# Building a binder against FtsQ, one mutation at a time

Our target is the C-terminal domain of FtsQ/DivIB, from a Gammaproteobacteria bacterium. FtsQ is a bacterial membrane protein that helps assemble the cell-division machinery. Here is the target chain: MRIFLVICAFSISSCSMDYNLDSQSISIKYSKEGISHPSILEGKILSHLQKTDFTMEEELFLNSWISFFRTTSNLGNEVLVEVMEHKPVASLDNNRYLTQGGWIIEPEKENKTLNLIQLIGKDRKVNHLLDVASSIQTTLNFGSNYIVKIEDKGTNFLEATDNSGRKYRFTEENFRVQLERLEDFLLFELNSGIGDDIKYIDLRYKNALAVGYKNTEKTI

Against it we set a minibinder of 65 residues, a small protein with several short strands. This is the starting design: NILPDNINNWFLEDDDPEPLTEFEGPGVVLNEDTKETTTATAKLDGTTLTVTVDGETYTRTNELQ

Co-folded model of the target and the binder:
């Protein structure tokens, strides 16, 4: 049920506030189901349209879910605004997202659940971290586990976390060789049927890896 | 090709443990060419990795990457 909640501000018509959108009907059409709450998108667009400085358009796109909008007028004093939203591919730190277009945005709170991998590191490295996550995910595809977080901990240390909480520790410098070794271990784990409660797999050795197991005696 | 890789069961509870510099316990040796595995006992002391397989002991330098 999409809404004309037309804008209590407009219906006030008391738009005694300004000349800008006074006495005009404004209709907002979304190009697809939105991530943001419709009323927040509407408010941001209306606020932006009332500004006299159009050089701030980039700030709108970096600080909202709005990636693009277009206005059209007709003879009926009606203004149609078409809106497209960013397509997020990962979450970063609090309230920031990496978009499919390569933007880092800090939008308003989302109005639906987003199941996004988390990337923790310097902004300039987030695309690389996404590639790292993709490579590890390919190696994990034997089973049902998937990567939920990649963290660049600095000092040549990358840590991935999967959906079961298992951690995978790599160096950046030797990531590919270490990933091959991880694959060998995962095949060994699968074939041996050990099913052990593995807490972490540390690949940061030249010709070895270390496996940390969860200590279950703690609860007894 | 006797003792390239070890797998062990170190237990660490910390979120960000440093790589181990000391360890003694069970492990697995993988032959990288055949993919065959054998259980072993491994001891790590600094960069010296000692592996015992069927009563025979082998040593190598195993540096952190």

Nothing you are about to hear was measured: the structures and the effects on binding are all computed.

Now the site. One part is a target helix, with V177, Q178, R181, D184, F185 and F188 along it. Next to it runs a strand, A208 to Y213, whose backbone is available for pairing. Leading into that strand is a loop, L203 to N207, with Y205 and K206 exposed. R169 and Y200 sit towards one end. So we have greasy patches, exposed backbone and a few charges of both signs.

In the starting model, the binder's C-terminal tail, E63 to Q65, lies along the 203–207 loop. V28 and T37 rest against F188, while K35 forms a salt bridge with D184. Each step changes the best design so far, which I'll call the reference. Try guessing each outcome before I give it.

## 1. Q65→L

Q65 is the binder's last residue. Its side chain hydrogen-bonds to Q178 and lies against N174, Y205 and K206, while its backbone pairs with R204. Leucine is similar in size but cannot hydrogen-bond through its side chain.

The interaction between the target and the Q65→L variant is predicted to be unaffected, so the reference stays.

The pose shifts. L65 now rests against T171 and N174, and P17 reaches F157. Perhaps the new nonpolar contacts make up for the lost polar ones.

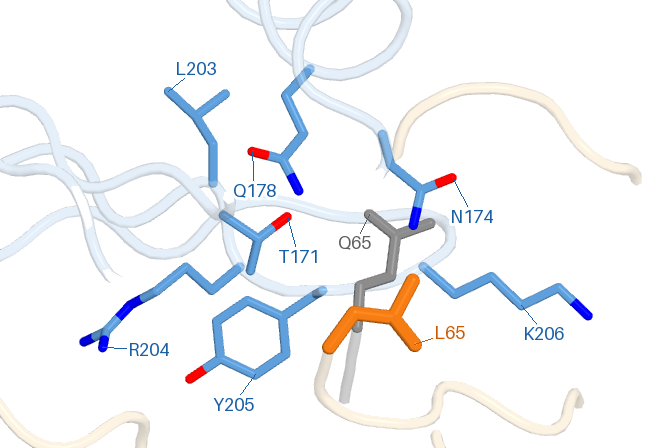
Close-up of Q65→L, with the old side chain in gray, the new one in orange and target residues T171, N174, Q178, L203, R204, Y205 and K206 in blue. Only one of the repeated predictions is pictured each time, with dashes for its possible hydrogen bonds; the discussion ignores those that don't recur across predictions.

## 2. F11→S

F11 is in the binder's first strand, and in this model it has no lasting contact with the target. Serine swaps a large aromatic ring for a small polar group.

F11→S — predicted call: no difference. The reference is unchanged.

The pose moves again, and S11 makes no steady contact either. A side chain that isn't touching the target probably has little to lose there.

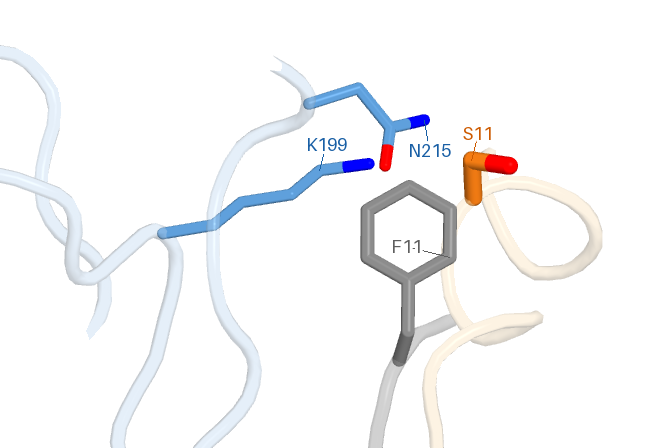
Close-up of F11→S, with the old binder laid onto the new pose and target residues K199 and N215 drawn.

## 3. D15→L + K35→R + R60→M + Q65→N

Four mutations together. D15 has no steady contact. K35 holds the salt bridge to D184, R60 lies against N207, and Q65 makes the tail contacts we have just seen. Arginine keeps the charge at 35, methionine removes it at 60, and asparagine is a shorter version of glutamine.

If D15→L + K35→R + R60→M + Q65→N is tested, it should come out behind the reference, which we therefore keep.

The model gives no pose we can trust, so there are no new contacts to read. Nor can we tell which of the four is responsible.

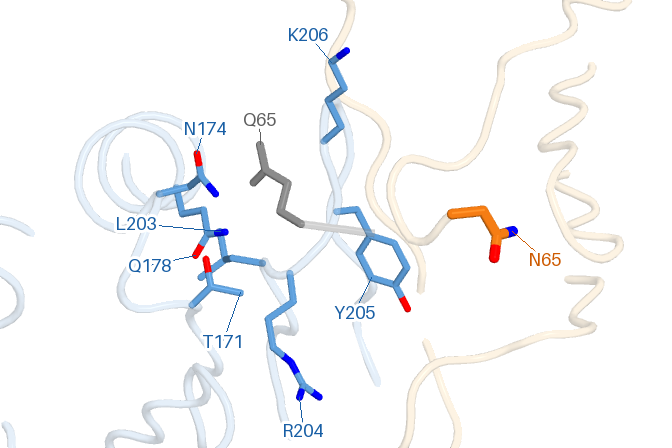
Close-up of Q65→N, with the variant laid onto the earlier design's pose and target residues T171, N174, Q178, L203, R204, Y205 and K206 drawn.

## 4. L30→Y

L30, in the second strand, lies against D184 on the target helix. Tyrosine is bigger and aromatic, with a hydroxyl at its tip.

The interaction between the target and the L30→Y variant is predicted to be unaffected. We carry on from the same reference.

Y30 still covers D184. Elsewhere, D5 and N8 gain hydrogen bonds to N207 and W10 meets D184, while N62 loses its hydrogen bond to N207. Both side chains are large enough to cover D184, which may be why the swap is tolerated.

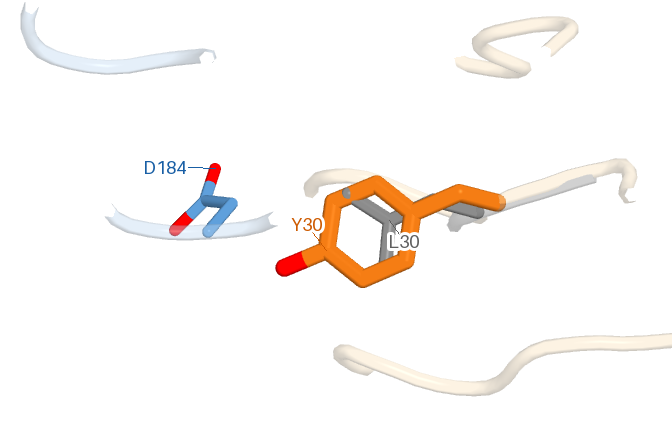
Close-up of L30→Y, with target residue D184 drawn.

## 5. P17→I + P19→I + R60→I + L64→M

P17 hydrogen-bonds to R204 through its backbone. P19 rests against R204 and Y205, R60 against N207, and L64 against Y205. Three of these become isoleucine and one becomes methionine, so the surface turns greasier overall.

P17→I + P19→I + R60→I + L64→M — predicted call: worse. The reference holds.

Again the modelled pose is too uncertain to interpret. The set fails as a set, and no single member can be blamed.

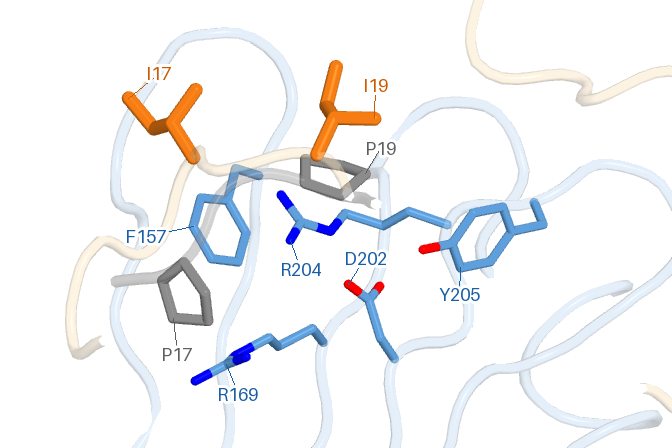
Close-up of P17→I and P19→I, with the variant laid onto the earlier design's pose and target residues F157, R169, D202, R204 and Y205 drawn.

## 6. N9→R + F11→H + D15→E + R60→Y

N9, F11 and D15 have no steady contact in the reference, and R60 lies against N207. The mutations bring a positive charge to 9, a more polar ring to 11, a longer acid to 15 and an aromatic ring to 60.

If N9→R + F11→H + D15→E + R60→Y is tested, it should come out behind the reference, and the reference stays put.

No reliable pose emerges, so the contacts can't explain the result.

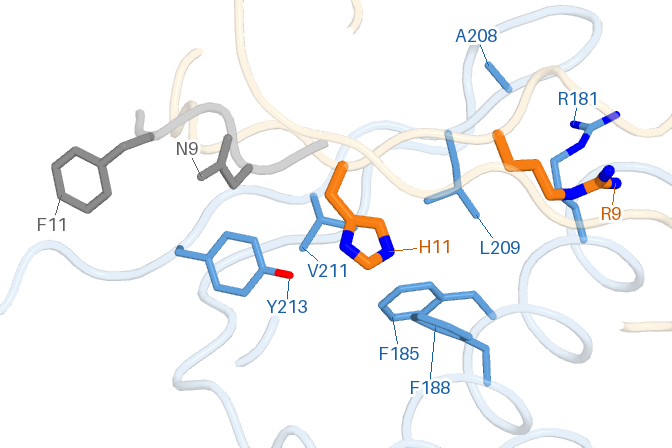
Close-up of F11→H and N9→R, with the variant laid onto the earlier design's pose and target residues R181, F185, F188, A208, L209, V211 and Y213 drawn.

## 7. P4→L

P4 is in the loop before the first strand and has no steady contact. Leucine is nonpolar too, but more flexible.

The interaction between the target and the P4→L variant is predicted to be unaffected, and the reference does not change.

The pose shifts and L4 settles against L209. That is sensible greasy-on-greasy chemistry, though probably too small a contact to matter much.

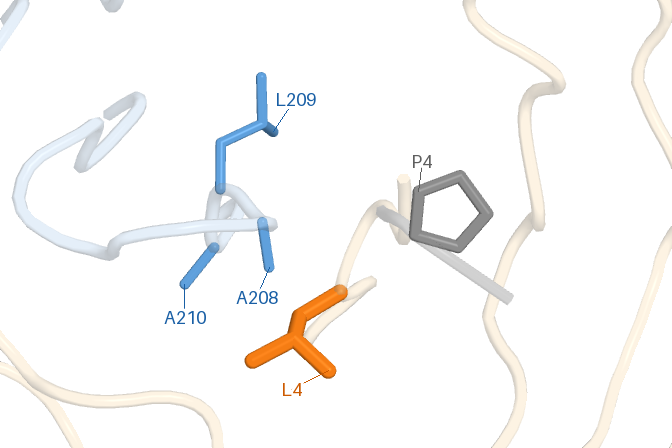
Close-up of P4→L, with the old binder laid onto the new pose and target residues A208, L209 and A210 drawn.

## 8. P19→I

We have met this mutation before, in company. Now it comes alone. P19 rests against R204 and Y205.

P19→I — predicted call: better, and by a large margin. This variant becomes the new reference.

The surprise is that I19 only grazes R204 and Y205. The pose shifts: the backbone of D5 and the side chain of N8 now hydrogen-bond to N207, and N8 also meets A208. P17, V28 and N62 each lose a contact. The gain therefore probably comes from the new pose rather than from the side chain at 19.

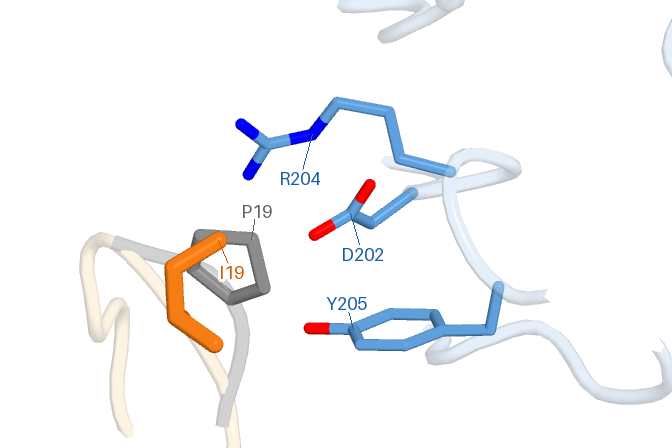
Close-up of P19→I, with target residues D202, R204 and Y205 drawn.

## 9. F11→N + D16→Q + R60→E + Q65→E

The new reference has a busier first strand. F11 now lies against A208 and A210, and its backbone pairs with L209 and V211. D16 forms a salt bridge with R169 and touches Y200. R60 hydrogen-bonds to the backbone of N207. Q65 adds a hydrogen bond to R181.

If F11→N + D16→Q + R60→E + Q65→E is tested, it should come out far behind the reference. We keep the P19→I design.

There is no dependable pose. Losing the charge that pairs with R169 may contribute, but with four mutations at once that is only a suspicion.

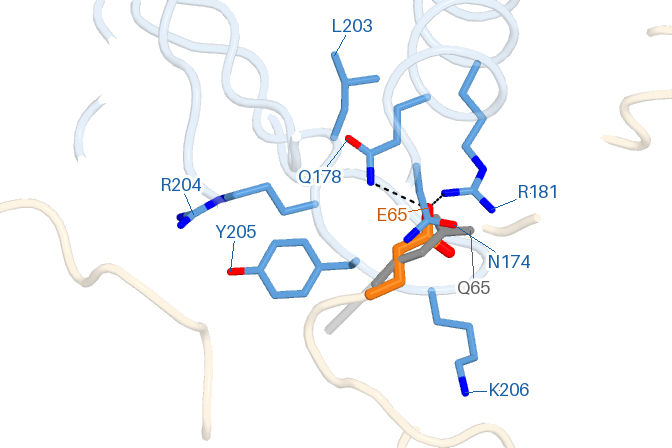
Close-up of Q65→E, with target residues N174, Q178, R181, L203, R204, Y205 and K206 drawn.

## 10. N8→D

N8 hydrogen-bonds to the backbone of N207 and rests against N207 and A208. Aspartate is almost the same size but negatively charged, with R181 and D184 both in the neighbourhood.

The interaction between the target and the N8→D variant is predicted to suffer. The reference remains.

D8 does form a salt bridge with R181, but it also sits near the like charge of D184 and loses its hydrogen bond to N207. F11, L30 and R60 lose contacts as well, while L12, L20 and P26 gain some. Repulsion from D184 is a likely part of the cost.

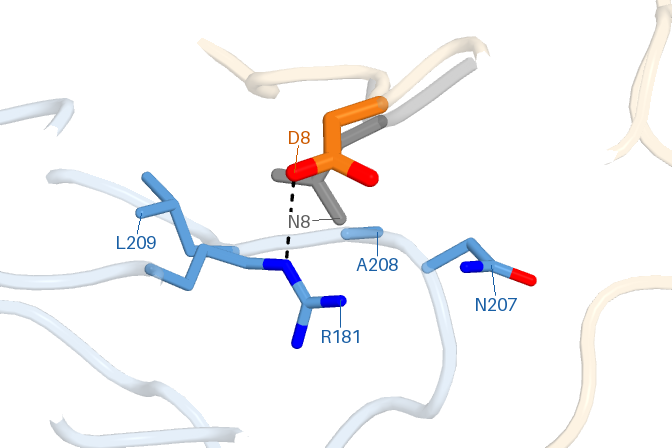
Close-up of N8→D, with target residues R181, N207, A208 and L209 drawn.

## 11. N9→Q + E13→R + D16→S + E63→W

N9 pairs with N207 and L209 through its backbone. E13 pairs with V211 and Y213 in the same way, and its side chain hydrogen-bonds to Y200. D16 has its salt bridge to R169, and E63 lies along K206.

N9→Q + E13→R + D16→S + E63→W — predicted call: worse. The reference survives.

This time we can read the pose. Q9 keeps its pairing and W63 covers Y205 and A208. R13 finds D202 but sits near R169, another positive charge, and S16 gives up the salt bridge to R169. That poorer charge balance may hurt, though the four effects can't be separated.

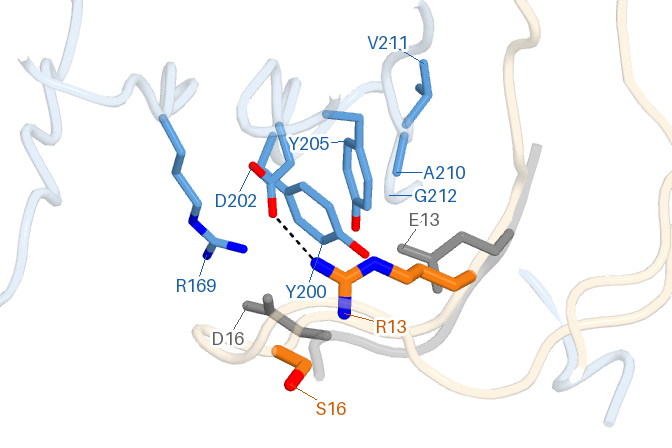
Close-up of E13→R and D16→S, with target residues R169, Y200, D202, Y205, A210, V211 and G212 drawn.

## 12. I7→L + D16→E + L20→M + Q65→R

I7 just brushes N207. D16 holds R169, L20 hydrogen-bonds to Y205 through its backbone, and Q65 anchors the tail. Three of these swaps are conservative, while Q65→R brings a positive charge close to R181 and R204.

If I7→L + D16→E + L20→M + Q65→R is tested, it should come out far behind the reference, which we retain.

The modelled pose is unreliable, so the cause stays open.

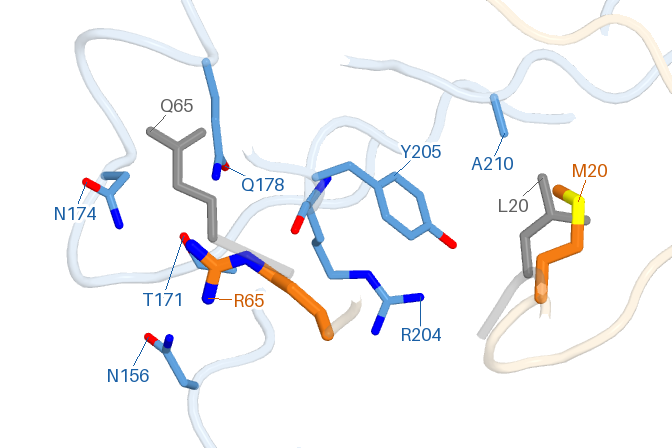
Close-up of Q65→R and L20→M, with the variant laid onto the earlier design's pose and target residues N156, T171, N174, Q178, R204, Y205 and A210 drawn.

## 13. Q65→T

The tail residue again, now on its own. Q65 touches N174, Y205 and K206, hydrogen-bonds to R181, and has backbone hydrogen bonds to N174 and R204. Threonine is shorter.

The interaction between the target and the Q65→T variant is predicted to suffer, so the reference stays.

T65 keeps N174 and gains a hydrogen bond to the backbone of Y205, but it no longer reaches R181 or K206, probably because it is short. N8 and F11 also leave A208.

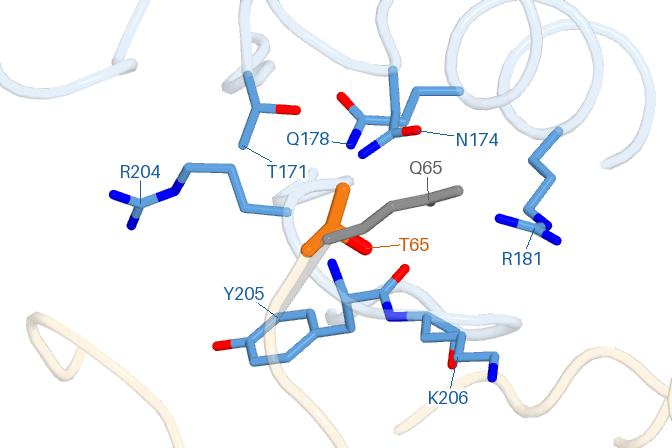
Close-up of Q65→T, with target residues T171, N174, Q178, R181, R204, Y205 and K206 drawn.

## 14. E13→L

E13 is in the middle of the first strand, hydrogen-bonded to Y200. Leucine gives up that bond and the charge.

E13→L — predicted call: better, again by a large margin. We have a new reference, now carrying P19→I and E13→L.

The backbone pairing with V211 and Y213 is intact, and E63 gains a salt bridge with K206. E32 now sits near D184, a like charge. A nonpolar side chain probably suits this stretch, which is rich in alanine and valine, better than a charged one.

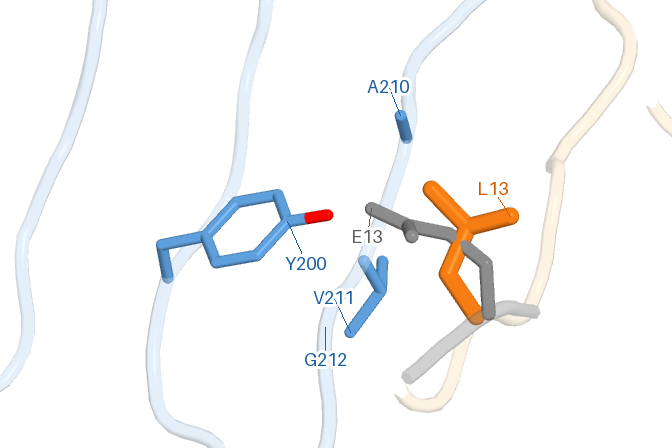
Close-up of E13→L, with target residues Y200, A210, V211 and G212 drawn.

## 15. D5→H + K35→L + E63→A + L64→I

D5 only skims N207. K35 has its salt bridge with D184, E63 has one with K206, and L64 lies against R204 and Y205. Two of these mutations each remove a charge from a salt bridge.

If D5→H + K35→L + E63→A + L64→I is tested, it should come out far behind the reference. The reference is kept.

No trustworthy pose comes back. Losing two charge pairs is a plausible reason, but not an isolated one.

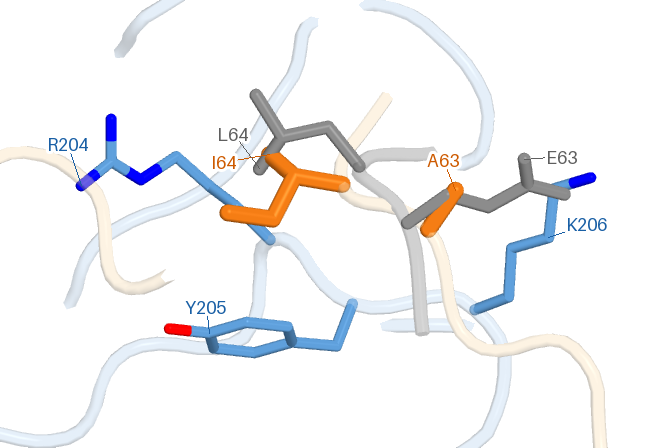
Close-up of L64→I and E63→A, with target residues R204, Y205 and K206 drawn.

## 16. P17→E

P17 has only marginal contact with Y200. Glutamate adds length and a negative charge, not far from R169.

The interaction between the target and the P17→E variant is predicted to suffer, and the reference stands.

The contacts don't explain this. The backbone of E17 hydrogen-bonds to R169 and Y200, and L12 now meets V211, so on paper nothing looks poorer.

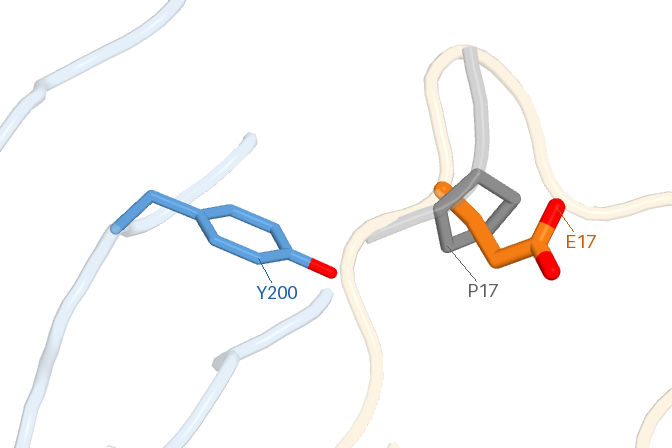
Close-up of P17→E, with target residue Y200 drawn.

## 17. L30→M + E63→Q + L64→I + Q65→D

L30 covers D184, E63 pairs with K206, L64 rests against R204 and Y205, and Q65 hydrogen-bonds to Q178. All four replacements are fairly close in size to the originals.

L30→M + E63→Q + L64→I + Q65→D — predicted call: no difference. The reference is retained.

M30 and I64 keep their contacts. Q63 loses the salt bridge but still lies along K206, and D65 swaps Q178 for N174. Similar shapes preserving most of the contacts would account for the tie.

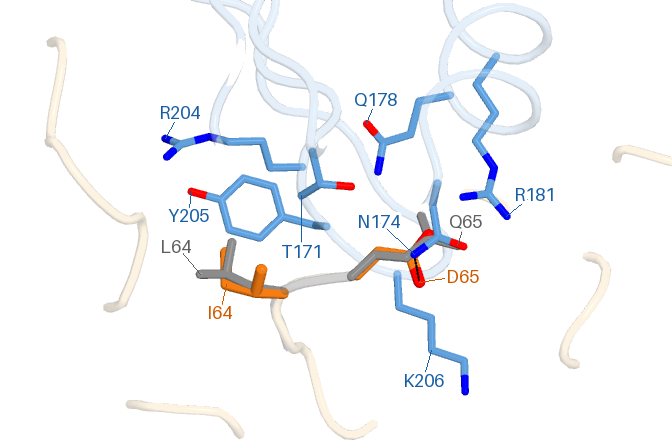
Close-up of Q65→D and L64→I, with target residues T171, N174, Q178, R181, R204, Y205 and K206 drawn.

## 18. N9→V + W10→Y + E32→K + N62→F

N9 pairs with N207 and L209 through its backbone. W10 lies over D184, F185, F188 and L209. E32 has a salt bridge with R181 but sits near D184, and N62 only grazes Y205 and A208.

If N9→V + W10→Y + E32→K + N62→F is tested, it should come out ahead of the reference. It becomes the new one.

V9 keeps the pairing. Y10 stays on the phenylalanines and hydrogen-bonds to the backbone of F185, K32 hydrogen-bonds to N207, and F62 lies against Y205. Removing the acid beside D184 may help, but the credit belongs to the group.

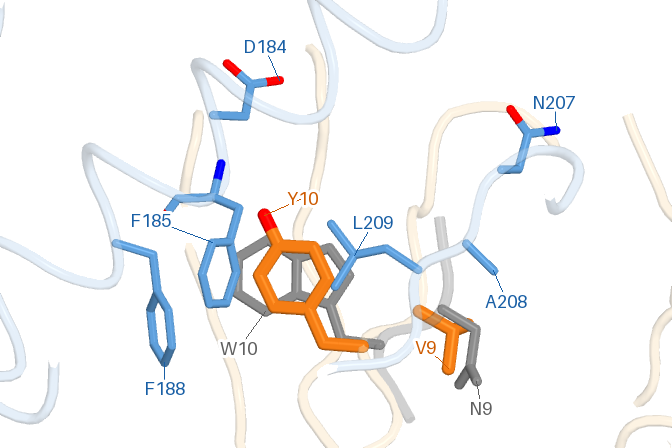
Close-up of W10→Y and N9→V, with target residues D184, F185, F188, N207, A208 and L209 drawn.

## The design we end with

That last variant is the overall best, and it is predicted to be far better than the start. It carries N9→V, W10→Y, E13→L, P19→I, E32→K and N62→F: NILPDNINVYFLLDDDPEILTEFEGPGVVLNKDTKETTTATAKLDGTTLTVTVDGETYTRTFELQ

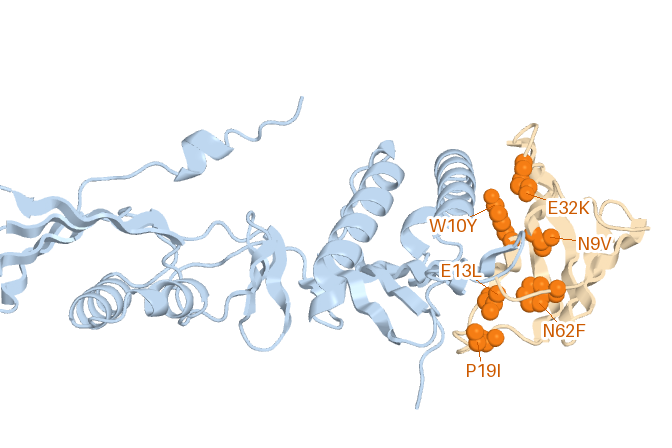
The whole final complex, target in pale blue and binder in pale orange, with the side chains that differ from the start shown as orange spheres.

## What this target wants from a binder

First, the predictions favor a strand laid along target residues 207–213. Binder positions 9, 11 and 13 pair with it through their backbones. At 13 they favor leucine over glutamate, and that comparison is clean. At 11, phenylalanine meets A210 in the final model; serine costs nothing in the starting pose, and the polar replacements tried later come only in losing groups.

Second, cover the helix with greasy or aromatic side chains: Y10, V28 and T37 near F185 and F188, and L30 over D184. Position 30 looks tolerant of large side chains.

Third, match the charges. D16 faces R169, K35 faces D184 and E63 faces K206. Every replacement at 16 or 35 sits in a losing group, so keeping them is prudent rather than proven. E63→Q is tolerated in company. Avoid adding an acid near D184, as N8→D warns.

Fourth, look after the tail. L64 rests on Y205, and isoleucine appears acceptable there. Q65 reaches several residues at once. No substitution tried there is predicted to improve on it, and threonine alone is worse.

Finally, the loop at 17–19 is sensitive. Isoleucine at 19 is strongly favored, glutamate at 17 is not, and the contacts explain neither fully. When that happens, trust the comparison more than the story.